Mutations in an antibody Fv directed against the antiterminator Rof

The starting design is an antibody Fv modelled against a largely helical face of Rof, a transcriptional antiterminator from Gammaproteobacteria. All structures and outcomes described here come from computation, and none from measurement.

Target sequence: MTDYRPISCALYSRYEVAILHRTPLRVRWRAADGVTHVETLTPEDLVTRDGEEFLVGHNGAGESRCLRLDRVATVPADAQASPA

Starting design: VH: DVQLQESGPSLVKPSQTLSLTCSVTGDSLSFRAWSWIRKFPGNRLEYMGYVLYDGETYYNPSLKSRISITRDTSKNQYYLDLNSVTTEDTATYYCANILLKYWGQGTLVTVSA VL: DIVLTQSPATLSVTPGNSVSLSCRASQSVRNNLHWYQQKSHESPRLLIKAASQLVSGIPSRFSGSGSGTDFTLSINSVETEDFGMYFCQQWSGYPGTFGGGTKLEIK

Computed backbone of the complex, before any changes:
Amino acid sequence: MTDYRPISCALYSRYEVAILHRTPLRVRWRAADGVTHVETLTPEDLVTRDGEEFLVGHNGAGESRCLRLDRVATVPADAQASPA
Amino acid sequence: DVQLQESGPSLVKPSQTLSLTCSVTGDSLSFRAWSWIRKFPGNRLEYMGYVLYDGETYYNPSLKSRISITRDTSKNQYYLDLNSVTTEDTATYYCANILLKYWGQGTLVTVSA
Amino acid sequence: DIVLTQSPATLSVTPGNSVSLSCRASQSVRNNLHWYQQKSHESPRLLIKAASQLVSGIPSRFSGSGSGTDFTLSINSVETEDFGMYFCQQWSGYPGTFGGGTKLEIK
Repeated sequence: MTDYRPISCALYSRYEVAILHRTPLRVRWRAADGVTHVETLTPEDLVTRDGEEFLVGHNGAGESRCLRLDRVATVPADAQASPA
Repeated sequence: DVQLQESGPSLVKPSQTLSLTCSVTGDSLSFRAWSWIRKFPGNRLEYMGYVLYDGETYYNPSLKSRISITRDTSKNQYYLDLNSVTTEDTATYYCANILLKYWGQGTLVTVSA
Repeated sequence: DIVLTQSPATLSVTPGNSVSLSCRASQSVRNNLHWYQQKSHESPRLLIKAASQLVSGIPSRFSGSGSGTDFTLSINSVETEDFGMYFCQQWSGYPGTFGGGTKLEIK
């Protein structure tokens, strides 16, 4: 069984609005190698896969992202990556 | 599967309020943000507005203060109220999720004296 | 309001032939342009999102291209179930708007 914990419906709705308008989101997330990323993501979709929900998009460098919703945080536009 | 179904009167008199209900069943993802769209005679589509799960709304400026979209999450329903209708409000009304992927069947509302 | 102009208004085609439908925006919508199909007595169905992304479950004969102001929906080898109305839609501006539609009909 997955350890995925669904985010609030209110937060999910905010992701939907951002996808609708293609509004850039400043996000913090941690990669499998333990490195924390803080970057701007252009959101493209929300997908469900094997009982887990993901935010799909691209960053400013054109790199694809598929981020599990319970492991991503939106942060203020001026946020910088912090050492973990 | 997600299903949306519009209900309400098919005939409304000018100057009255058009009130419609959208009932949502199936996958709960559709309960997170909801919208209304209408299609006029002649195939012109108009996006009317949306309501988010937390009650925040967006309304098309063309509808000004005539429109209200509300929800009742305990019933899995959301509602359209359009005040002061004229014959120009005759259209097929659709409910849909905010990303316009899941649509209701549509209901024709005629505004006529 | 961003005006989406679709052309042609009606397109007659014999099944098996390929067609292209045009949508032009009055100002840039970047890639925030989507394509819908609506058959008689049915609700709109999303085909292409973000100008070129094929929606899961939509046949691969459908494709989309363009960015900015000029967009194209292409149908390779039209099948009889493809006849109906096609609409483009944008949410780059407020309000979101739809094009006037192209009717795809059998020749």

Binder residues carry H: for the heavy chain or L: for the light chain, and unprefixed residues belong to the target. Numbering is sequential along each chain.

The heavy chain lies along a target helix. H:L29, H:R32 and H:Y53 cover the end bearing C9 and Y12, where H:R32 also forms a salt bridge with E53. H:Y50 and H:L52 meet V17, while H:I98 and H:L99 share L20. From the light chain, L:W91 and L:Y94 hold H21, L:N32 rests against R22, and L:K49 pairs with D45. This design is the initial lead, and each new design derives from the current lead.

1. With H:Y50F, the predicted interaction with the target is essentially unaffected. Without its hydroxyl, this CDR-H2 ring leaves V17 and only grazes L20, and H:L52 loses S13 and V17. New contacts from H:Y53 to S13 and from L:Q53 to E44 may compensate. The mutation is not retained.

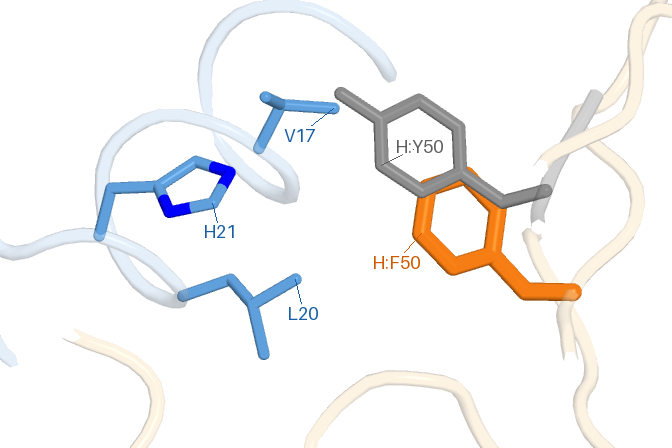
H:Y50F beside V17, L20 and H21, with the old side chain grey, the new one orange and target residues blue. In every panel, a dashed line is a polar contact in that particular model; the discussion ignores those that don't recur across predictions.

2. The thing to know about H:L99V is that it weakens the modelled interaction. Leucine at this CDR-H3 position spans I19 and L20, whereas valine reaches only I19; H:L52 also loses S13. The shorter side chain probably covers too little of the hydrophobic patch, and leucine stays.

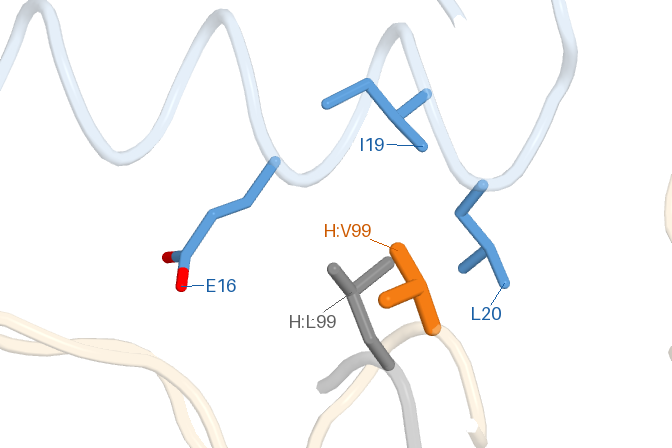
H:L99V with target residues E16, I19 and L20.

3. When introduced into this binder, H:I98Y is predicted to impair binding severely. The original CDR-H3 isoleucine fits against E16 and L20. A large aromatic ring may not fit there, but the mutant cannot be placed reliably on the target, so this remains conjecture. The current lead stands.

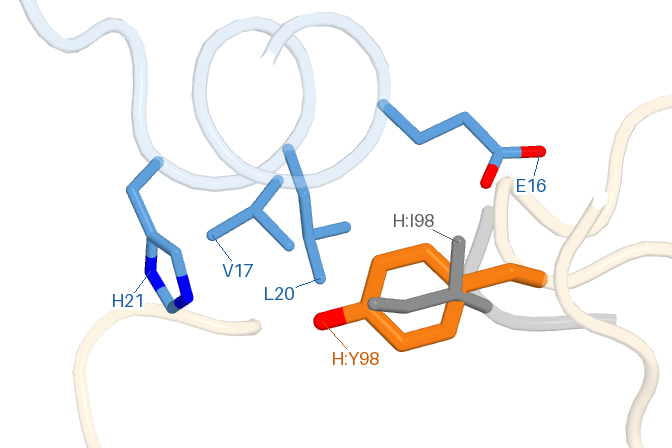
H:I98Y with target residues E16, V17, L20 and H21.

4. Carrying L:N31E, the Fv is expected to bind much as the current lead does. The CDR-L1 asparagine only brushes R22, and glutamate, despite its complementary charge, finds no lasting partner. Several heavy-chain contacts rearrange, including a new hydrogen bond from H:K101 to the L46 backbone, without net benefit. The mutation is set aside.

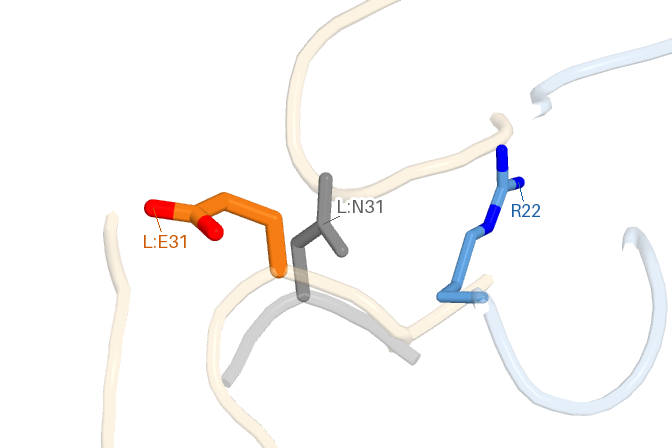
L:N31E with target residue R22.

5. Computed binding after H:Y53I is about the same. Isoleucine lies against C9 just as the CDR-H2 tyrosine does, suggesting that this contact does not require an aromatic ring. The current lead keeps its tyrosine.

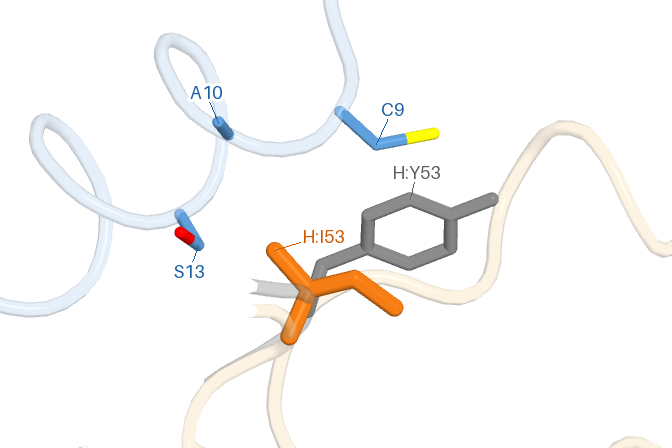
H:Y53I with target residues C9, A10 and S13.

6. With L:N31L, the modelled interaction is little changed, and the mutation is not kept. Leucine gives up asparagine's marginal contact with R22 without forming another, and H:L52 loses S13. Since an acidic and a hydrophobic replacement behave alike, L:N31 appears to contribute little in this pose.

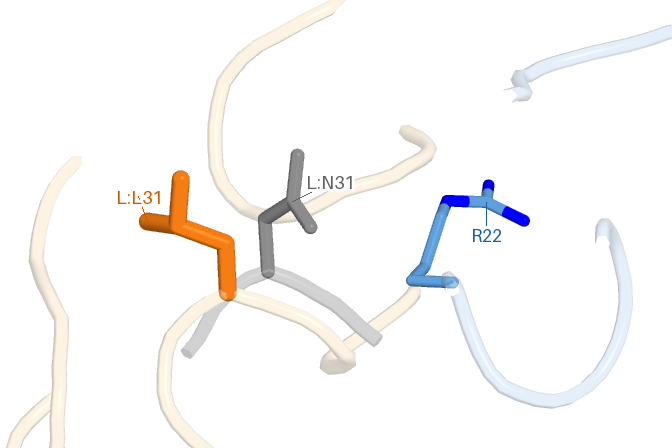
L:N31L with target residue R22.

7. The main point about H:A33S/H:I98K/L:W91L is that it weakens the predicted interaction. In the current lead, H:A33 of CDR-H1 skims S13 and E16, H:I98 meets E16 and L20, and L:W91 of CDR-L3 covers L20 and H21, with a backbone hydrogen bond to the latter. The mutant has no dependable pose and is discarded. Placing a charge near L20 and removing a broad ring could both be costly, but no single mutation can be blamed.

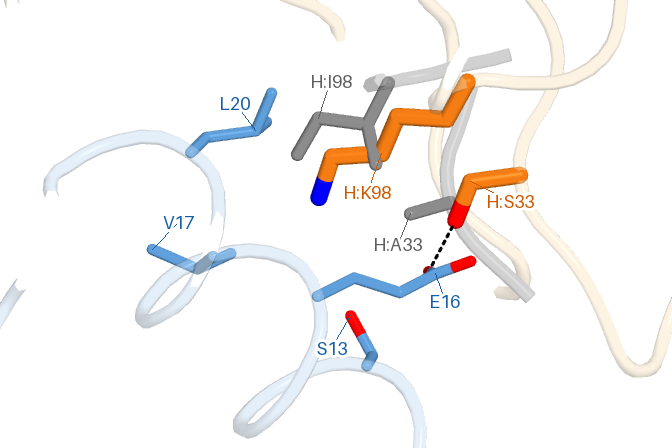
H:I98K and H:A33S with target residues S13, E16, V17 and L20.

8. Introduced together, H:A33D/H:Y50H/H:Y53L impair computed binding. H:D33 gains a hydrogen bond to S13 but brings its negative charge close to E16. H:H50 lacks tyrosine's contact with V17, and H:L52 also disengages, although H:L53 extends from C9 to A10 and S13. Charge repulsion and the uncovering of V17 are plausible causes that this design cannot separate. None of these mutations is retained.

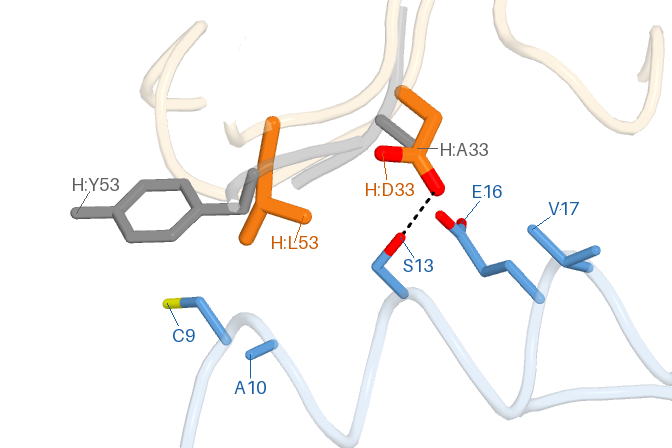
H:Y53L and H:A33D with target residues C9, A10, S13, E16 and V17.

9. Carrying H:L52F, the Fv is predicted to be a weaker binder than the current lead. Leucine bridges S13 and V17, one helical turn apart, whereas phenylalanine keeps only V17. Further away, L:Y94 loses both its hydrogen bond and its packing with H21, suggesting that the bulkier ring disturbs how the Fv sits. Leucine remains.

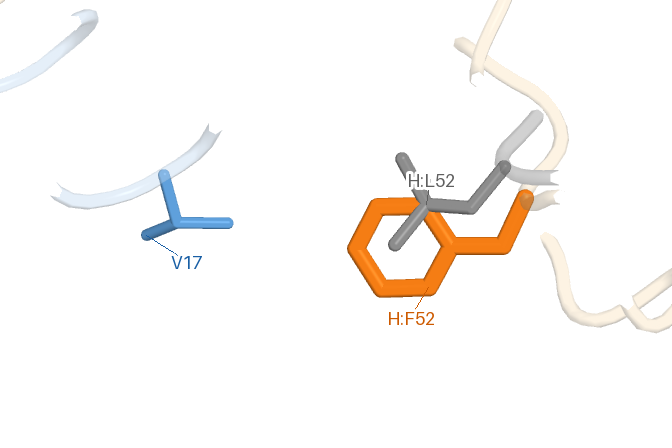
H:L52F beside V17, with the old binder superimposed on the new pose.

10. Predicted binding after L:A50I is stronger. The CDR-L2 alanine scarcely reaches R22, while isoleucine rests against both R22 and E44, presumably using the nonpolar portions of these charged side chains. H:A33 also gains a backbone hydrogen bond to E16, so the benefit may extend beyond the mutated site. This design becomes the current lead.

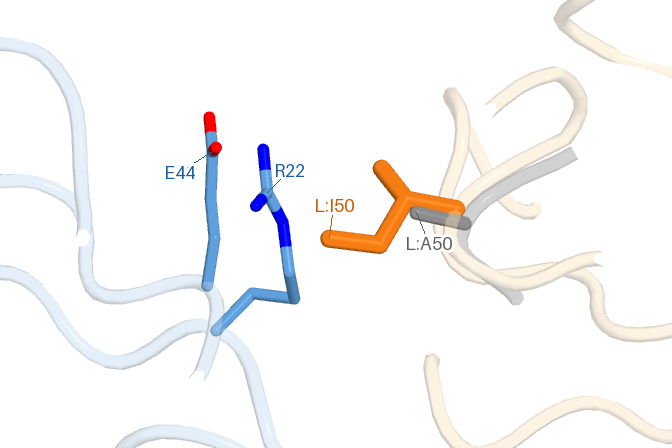
L:A50I with target residues R22 and E44.

11. With H:R32K, interaction with the target is disfavoured in the model. In the current lead, this CDR-H1 arginine lies against Y12, hydrogen-bonds to it and forms a salt bridge with E53. Lysine preserves only the packing. Positive charge alone thus seems insufficient without the reach and multiple hydrogen-bond donors of the guanidinium group, and arginine is kept.

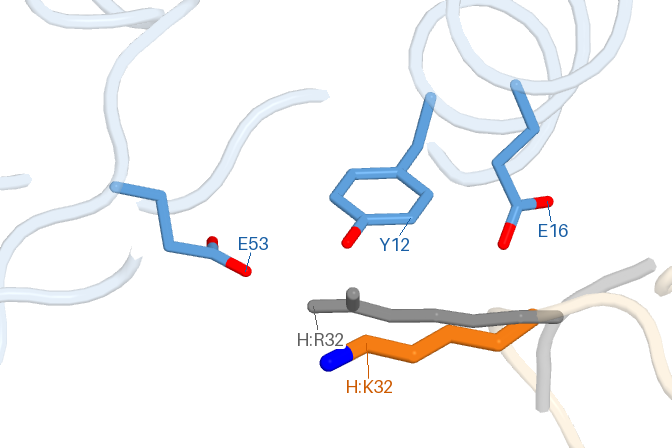
H:R32K with target residues Y12, E16 and E53.

12. The effect of H:A33L is to weaken the computed interaction. Leucine adds packing against S13 and E16, but alanine's backbone hydrogen bond to E16 disappears, as does the contact between H:L52 and V17. The larger side chain may hold the loop away from the helix. The current lead is unchanged.

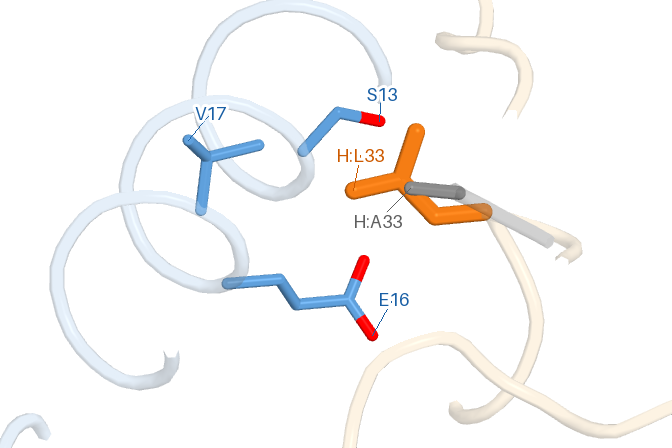
H:A33L with target residues S13, E16 and V17.

13. When introduced into the current lead, L:S92G improves predicted binding. Neither serine nor glycine at this CDR-L3 position makes a persistent target contact, so local contacts do not explain the gain. H:Y50 acquires a hydrogen bond to H21, possibly an indirect result of greater backbone freedom next to L:W91. The mutation is carried forward alongside L:A50I.

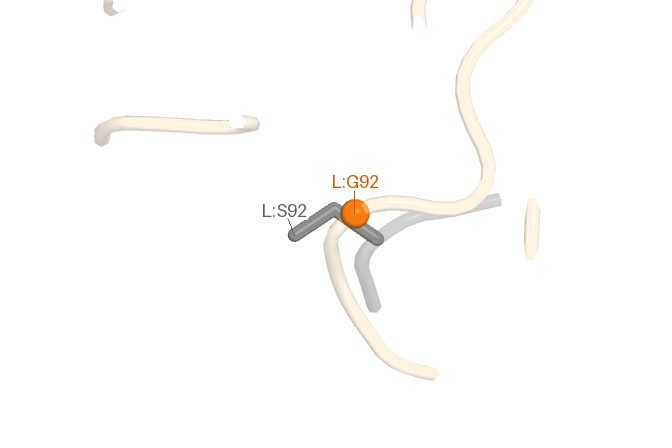
L:S92G, with no target residue near enough to be drawn.

14. Carrying H:W34L/H:Y53R/L:I50A, the Fv is expected to bind more strongly than the current lead, and it becomes the new lead. The pose shifts. Where tyrosine meets C9 and A10, H:R53 meets C9 and Y12, keeps the backbone hydrogen bond to S13, adds another to E16 and takes over the E53 salt bridge from H:R32. Neither H:W34 nor H:L34, in CDR-H1, has a stable target contact, and the restored L:A50 retains R22 but loses E44. H:A33 and H:L52 gain packing against the helix, while H:I98 leaves E16 and H:Y50 loses its bond to H21. The arginine's contacts offer a plausible explanation, but none of the three mutations is isolated here.

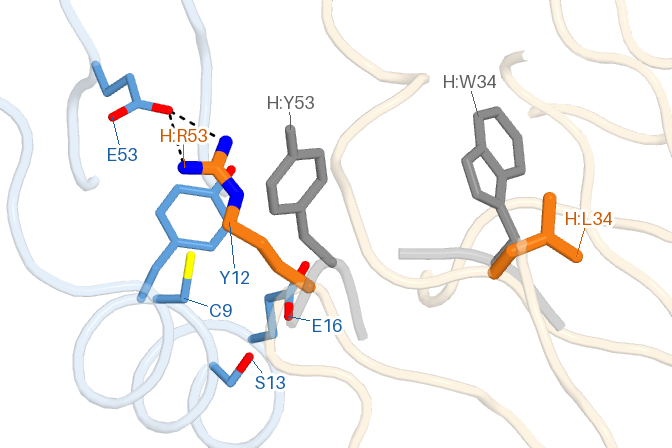
H:Y53R and H:W34L with C9, Y12, S13, E16 and E53, the old binder being superimposed on the new pose.

15. Modelled binding after H:D54E is much weaker. The CDR-H2 aspartate nestles against C9, A10 and S13 and makes both backbone and side-chain hydrogen bonds with S13. Glutamate retains only a hydrogen bond to S13, and H:A33, H:L52 and H:R53 all lose contacts with E16. Because the charge is unchanged, the extra methylene group probably disrupts a close fit. Aspartate is retained.

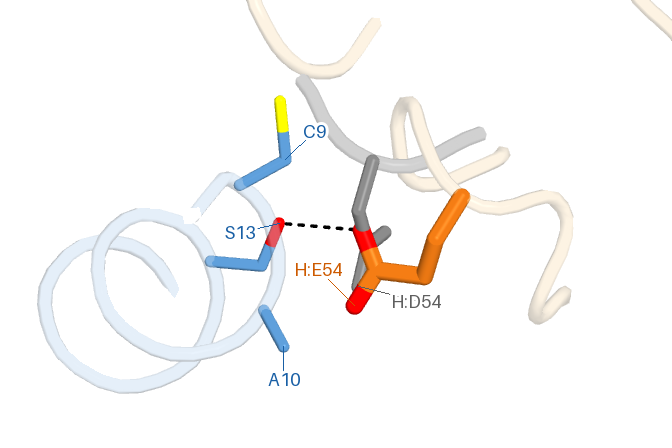
H:D54E with target residues C9, A10 and S13.

Design 14 is the best overall, with a confidently modelled interface and predicted binding far better than that of the starting design. It carries H:W34L/H:Y53R/L:S92G, the earlier L:A50I having been reversed.

Final sequence: VH: DVQLQESGPSLVKPSQTLSLTCSVTGDSLSFRALSWIRKFPGNRLEYMGYVLRDGETYYNPSLKSRISITRDTSKNQYYLDLNSVTTEDTATYYCANILLKYWGQGTLVTVSA VL: DIVLTQSPATLSVTPGNSVSLSCRASQSVRNNLHWYQQKSHESPRLLIKAASQLVSGIPSRFSGSGSGTDFTLSINSVETEDFGMYFCQQWGGYPGTFGGGTKLEIK

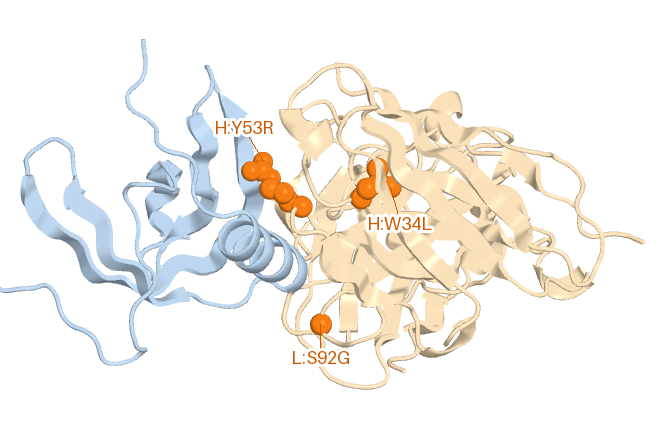
The final complex, with the target pale blue, the binder pale orange and side chains that differ from the start shown as orange spheres.

The predictions favour a binder that follows the target helix closely from C9 to H21. At the C9 end, they favour the short aspartate H:D54 against S13 and an arginine within reach of E53, supplied first by H:R32 and finally by H:R53. Along the middle, they favour a small residue at H:A33 and aliphatic side chains of matching size: H:L52 on S13 and V17, H:I98 on L20, and H:L99 across I19 and L20. At the far end, the aromatic L:W91 and L:Y94 and the polar L:N32 hold the region around H21, although none is tested alone. Glycine is preferred to serine at L:G92, and isoleucine in place of L:A50 helps in an earlier pose, though the best design does without it.

The changes to avoid are added bulk at H:A33, H:L52 or H:I98, a shorter side chain at H:L99 and, more tentatively, a negative charge beside E16. Even the charge-preserving H:R32K and H:D54E weaken predicted binding, which suggests that this surface selects for side-chain length and shape as well as charge.